Client: What is the target?

Consultant: It is a phage protein from Lactiplantibacillus, possibly a single domain. The site is a helical face with neighboring strands and loops.

Client: The target sequence is: MPQTSNGVSYDLIEARWMHTYIGYHGQSIELTGFQDGEKVSSKQNTATHTQQKTFEGNNMIFQSNDKGGTFTLTLVPGSHTNNLLHYLYQQSINADADVDPTFSITCANDQTGQVTKGEGCVIQQEPDDQQNSGAYTLAWTVLASEYTTTRNAPDINLD

The starting minibinder is: SSAEKLEEFFEQMQKQFEKELEAYLAKSGNSPDTQKDVEKLRKNFEENFEEDMEFFLLLEENKNS

Structure prediction before any mutation:
């Protein structure tokens, strides 16, 4: 059944065309087999440009130096992705001094060609439980030290 | 050792999964629909666990090489 363009149809199409990868110690792990209710979203932590009023009432525009971002993964207990995040979290708190505990995240949208990357990622804490619309899920917050968004031509070297 | 750390992680993962199910039951009650959801979650974990354990062992070996 076709849906209108009032954001509902657009959101559904984007979810179907998203590919998410975890980079960890030279391995690229594609997150597949997402179950109903699982999703990935992200944002930059600080707006690139901000506005501040002066004492005289004028506005000044500032560019932020904060390159970080936050990924939120909503996952089902026992799923492959949820188990992977538990593994990554435990590695981060138990890491030997000479082992890099961080990972990277890449979200590629095949429909738009948009690629979002988080580098130097760590999981903030063990997940919070949620129950939305009857589905039991866990919310993971991932802090990225560097967060970028670029737009590439579709299908270019994403495999 | 790395093998001992992973075995402890696997035991912790199983315990954490059961804790997550207990929290779900505590919030949702003991209805037939909730029991059906719990069975789906348990099956989901059981089907994935051995494959994920094998994968995490490979990740651990690559991390140390």

Consultant: All structures and outcomes here are computed rather than measured, so every statement about binding is a prediction.

Client: What does Y24V/L41Q/N44L/K63A do to the binder?

Consultant: It ranks worse than the start, which remains the running best. On helix 2, L44 trades hydrogen bonds to target Q35 and P77 for packing, Q41 bonds to the target's Y136 backbone, and A63 keeps only target H25. No single mutation can be blamed.

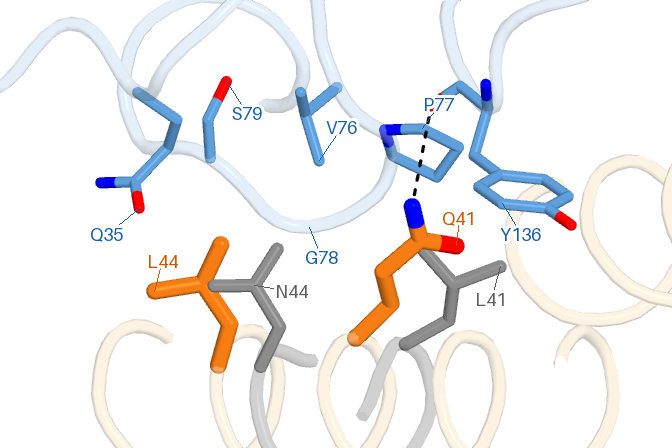
N44L and L41Q near target Q35, P77 and Y136, with old side chains gray, new ones orange and the target blue. The close-ups each come from a single predicted structure, whose polar contacts are dashed; some don't hold up in repeat predictions, and the text doesn't count them.

Client: What about N48T/D52T/K63W?

Consultant: The predicted effect is strongly negative, and no reliable pose emerges. Binder N48 and D52 both hydrogen-bond to target H80, and threonine may be too short to substitute.

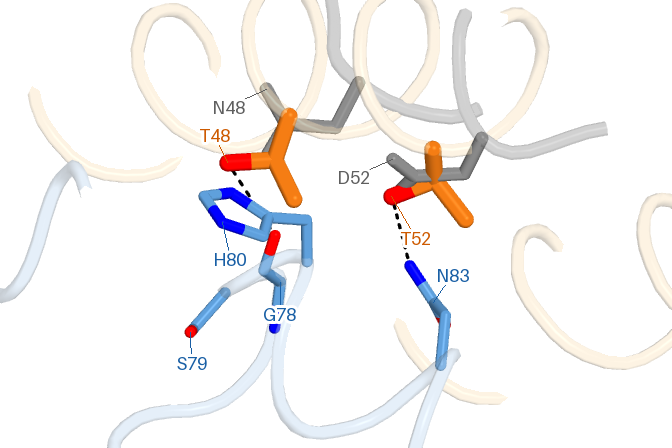
N48T and D52T near target G78, H80 and N83.

Client: And F17M/E20R/Y24V/T34M?

Consultant: This ranks better and becomes the running best. On helix 1, R20 swaps glutamate's bond to target H86 for bonds to the backbone of target D128, Y136 and T137, plausibly because arginine is a long hydrogen-bond donor. M34 joins V24 against target Y136, while M17 keeps target P77. The credit is shared.

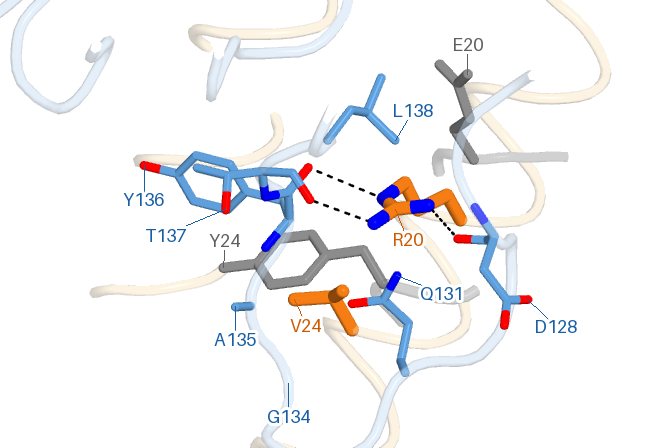
E20R and Y24V near target D128, Y136 and T137.

Client: What does adding M13L/Q16K/N44M do?

Consultant: The predicted effect is positive, so the running best now carries these too. Where Q16 only grazes target H86, K16 forms a salt bridge with target E126. M44 replaces hydrogen bonds with packing on target Q35, G78 and S79, and L13 keeps methionine's partners. Charge pairing and flexible packing may both help.

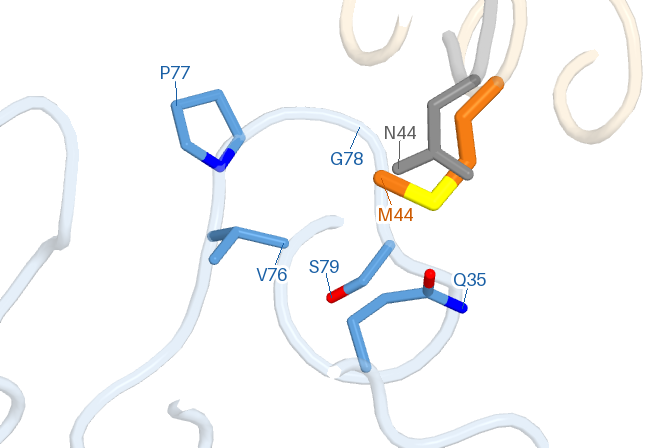
N44M near target Q35, G78 and S79.

Client: How does F9L/V24H/M34W fare?

Consultant: It ranks far worse. L9 loses target H86, H24 leaves the target's G134–Y136 stretch for Q131, and W34 shifts from target Y136 to G134. The larger rings may fit this loop poorly.

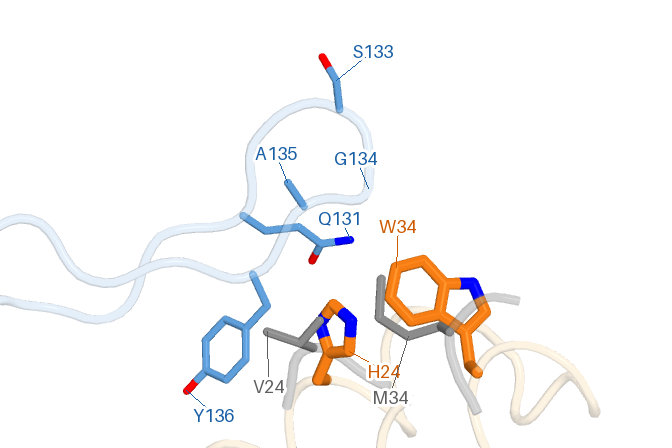
V24H and M34W near target Q131, G134 and Y136.

Client: And E60A/N62A/K63A, at the end of helix 2?

Consultant: The ranking is essentially unchanged, and the running best stands. Hydrogen bonds to target Y87 and Q91 disappear, so they seem dispensable, perhaps because water satisfies such exposed groups equally well.

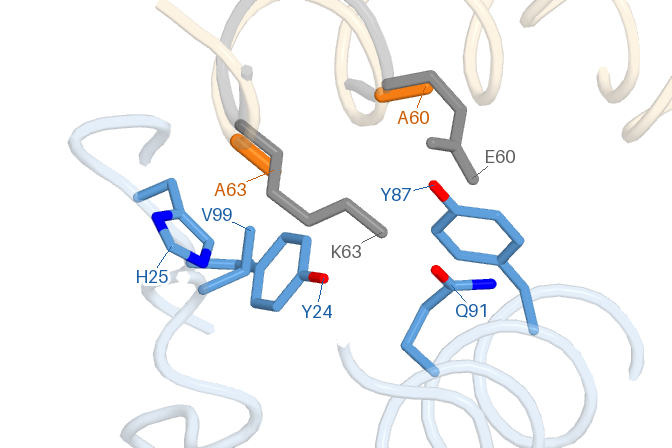
K63A and E60A near target H25, Y87 and Q91.

Client: What about M44E/E60A/N62A/K63A?

Consultant: The predicted effect is strongly negative. Only M44E separates this from the previous variant, so it accounts for the drop. Methionine lies against target Q35, G78 and S79, whereas glutamate hardly reaches that surface, possibly because its charge favors water.

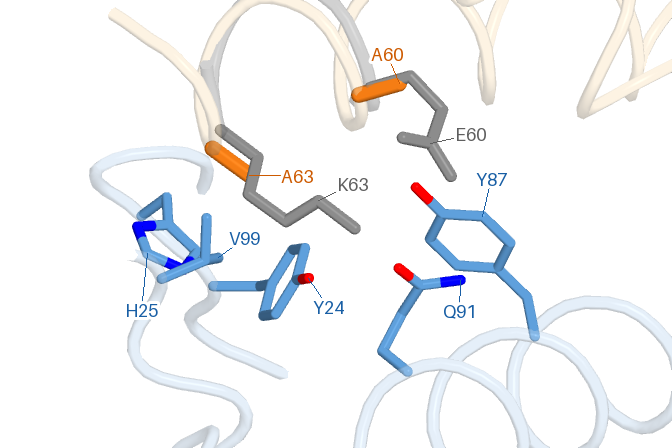
K63A and E60A near target Y24, H25 and Y87.

Client: What happens with R20D/E51D/E60A?

Consultant: It ranks far worse, without a trustworthy pose. Aspartate cannot replace R20 as a donor to the target backbone and may repel target D128 and D129, though the mutation is not isolated.

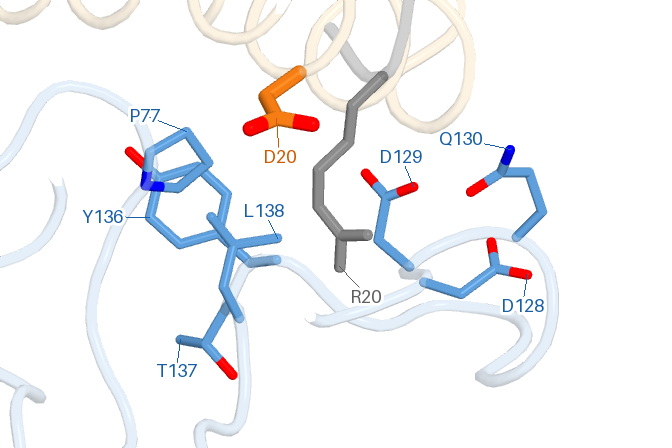
R20D near target D128, D129 and Y136.

Client: And F9I/K27R/K63M/N64Q?

Consultant: That ranks far below the running best. Of phenylalanine's target partners H86, Y87 and Q90, I9 keeps only Q90. R27 gives up lysine's packing along target N132–G134. These losses probably matter more than position 63, which tolerates alanine.

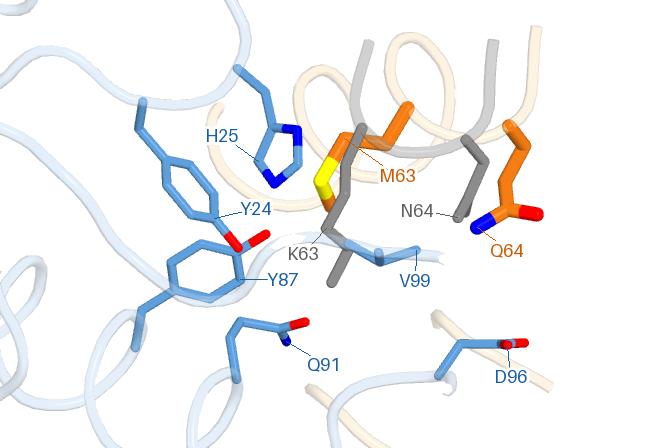
K63M and N64Q near target H25, Q91 and V99.

Client: How about F9L/L13A/F45A?

Consultant: The predicted effect is negative. All three side chains shrink: L9 loses target H86 and Y87, A13 loses target N83, and A45 scarcely meets target G78. Thinner hydrophobic packing is a likely cause.

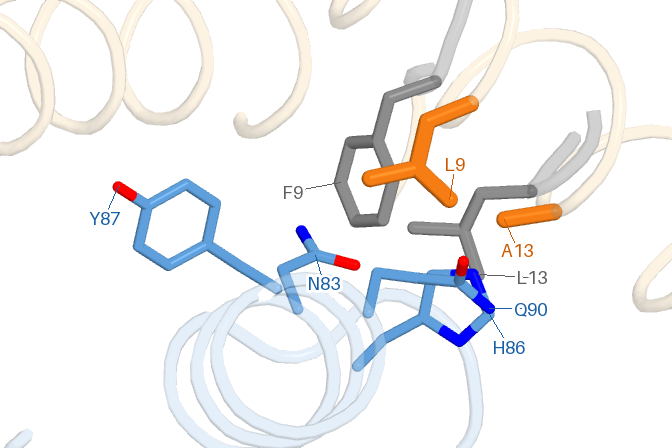
F9L and L13A near target N83, H86 and Y87.

Client: What of K19L/M34W/K63Q?

Consultant: This variant ranks far worse, and the contacts do not explain why. Position 19 stays off the interface, W34 still meets target Y136, and Q63 trades a bond to target Q91 for one to target Y24.

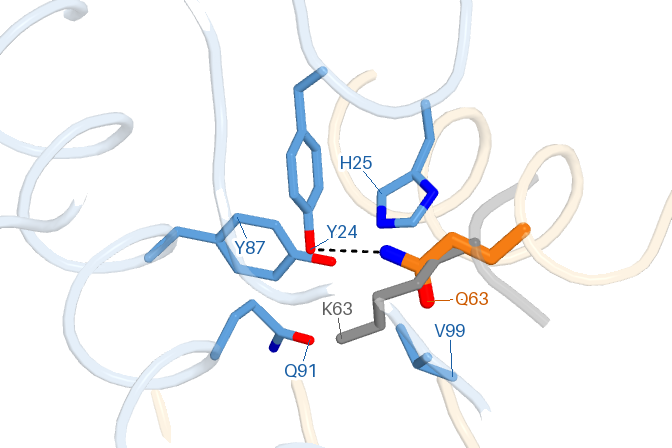
K63Q near target Y24, H25 and Q91.

Client: And L6M/L13F/F56Y/E60N?

Consultant: The predicted effect is heavily negative, leaving no dependable pose. Binder L13 and F56 both rest on target N83, so a larger ring and an extra hydroxyl might crowd it.

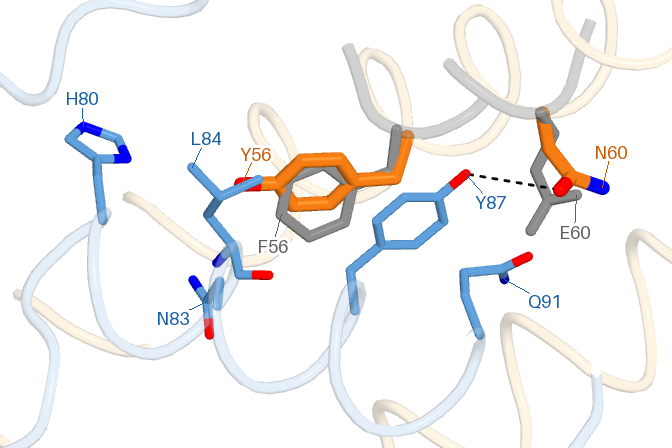
F56Y and E60N near target N83, L84 and Y87.

Client: What does K27R/D37G/L41Y/F56I do?

Consultant: It ranks worse. Y41 adds target P77 and a backbone bond to target Y136, and R27 leaves target N132–G134 to pair with D129. However, G37 loses target Y136 and I56 loses target N83. The lost packing may outweigh the gains, and glycine can loosen a helix.

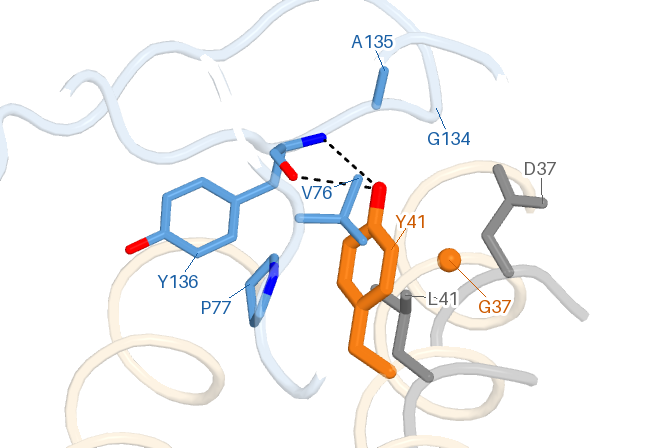
L41Y and D37G near target V76, P77 and Y136.

Client: And R20N/K27L/D52N/L59V?

Consultant: The predicted effect is sharply negative, with the pose unresolved. The original residues grip both the target's N132–L138 stretch and its helix, so several anchors may weaken together.

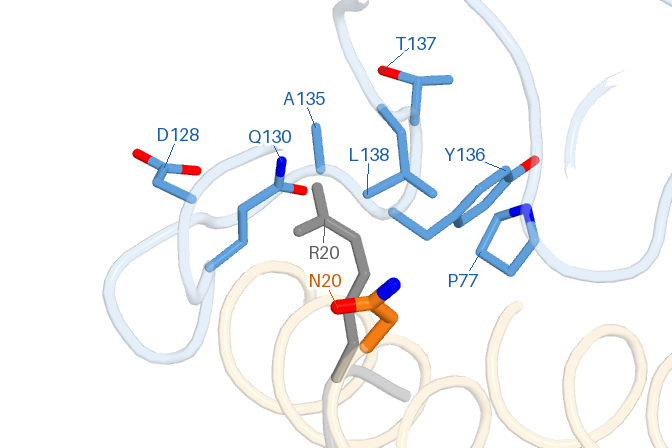
R20N near target Y136, T137 and L138, with the variant laid onto the earlier design's pose.

Client: How does L21A/F56I/L59R/E60S compare?

Consultant: It ranks much worse and has no credible pose. Binder F56 and L59 cover target I29, L84 and Y87, a greasy patch that probably suits neither a smaller residue nor a charge.

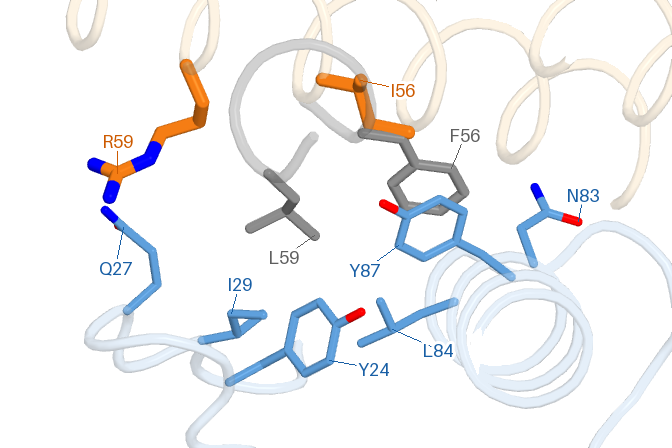
L59R and F56I near target I29, L84 and Y87, with the variant overlaid on the earlier pose.

Client: What about D52L/F56L/E60L/N64L?

Consultant: The predicted effect is strongly negative, and the placement is uncertain. Leucine cannot make D52's hydrogen bonds to target H80 and N83, and it offers less surface than F56. Either could contribute.

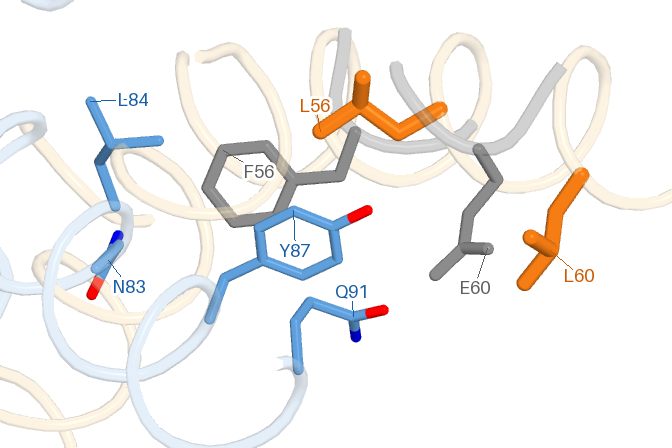
E60L and F56L near target L84, Y87 and Q91, with the variant superposed on the earlier pose.

Client: And M44R/F55N/E60K/N62H?

Consultant: It ranks far worse. R44 gains a salt bridge to target E38 but loses methionine's contact with G78. N55 abandons target I29, and K60 loses glutamate's hydrogen bonds. New polar contacts apparently fail to make up for the lost packing.

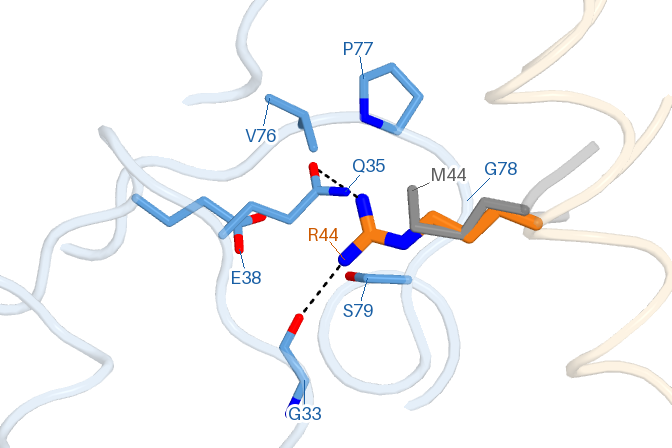
M44R near target G33, Q35 and E38.

Client: What happens with M44F/F55Y/F56L?

Consultant: The predicted effect is strongly negative. F44 adds target V76 to methionine's partners, but Y55 leaves target I29 and L56 loses target N83. The two original phenylalanines may simply fit better.

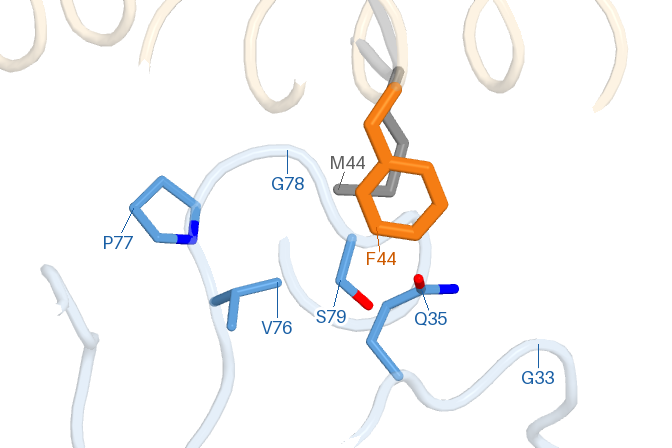
M44F near target Q35, V76 and G78.

Client: Which design is best overall?

Consultant: The one combining F17M/E20R/Y24V/T34M with M13L/Q16K/N44M. It ranks far better than the start, with a confidently predicted interface.

Its sequence is: SSAEKLEEFFEQLQKKMEKRLEAVLAKSGNSPDMQKDVEKLRKMFEENFEEDMEFFLLLEENKNS

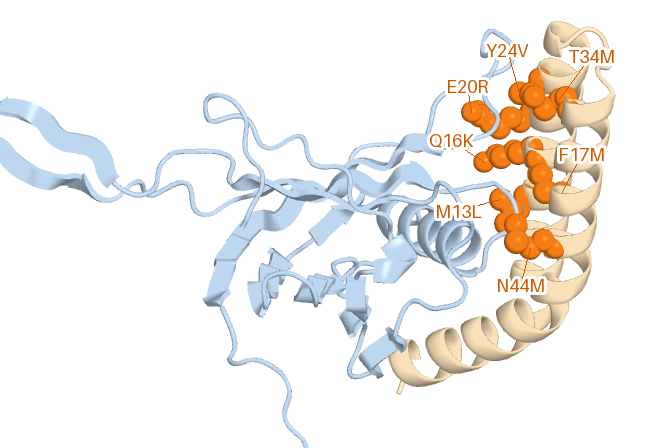
The final complex, with the target pale blue, the binder pale orange and the changed side chains as orange spheres.

Client: So what does this target want from a binder?

Consultant: The predictions favor hydrophobic cover for its helix and adjoining strand, from binder F9, L13, F55, F56 and L59, with N48 and D52 hydrogen-bonding to target H80. They favor long basic side chains at binder positions 16 and 20, reaching target E126 and the Y136–T137 backbone. Against the target's loops, they favor compact V24, with K27 and flexible M34 and M44. Binder positions 60, 62 and 63 tolerate alanine.

The clearest thing to avoid is glutamate at binder position 44. Replacing the phenylalanines at 9, 55 and 56, shortening R20, altering D52 or putting tryptophan at 34 also looks unfavorable, though those mutations appear only alongside others.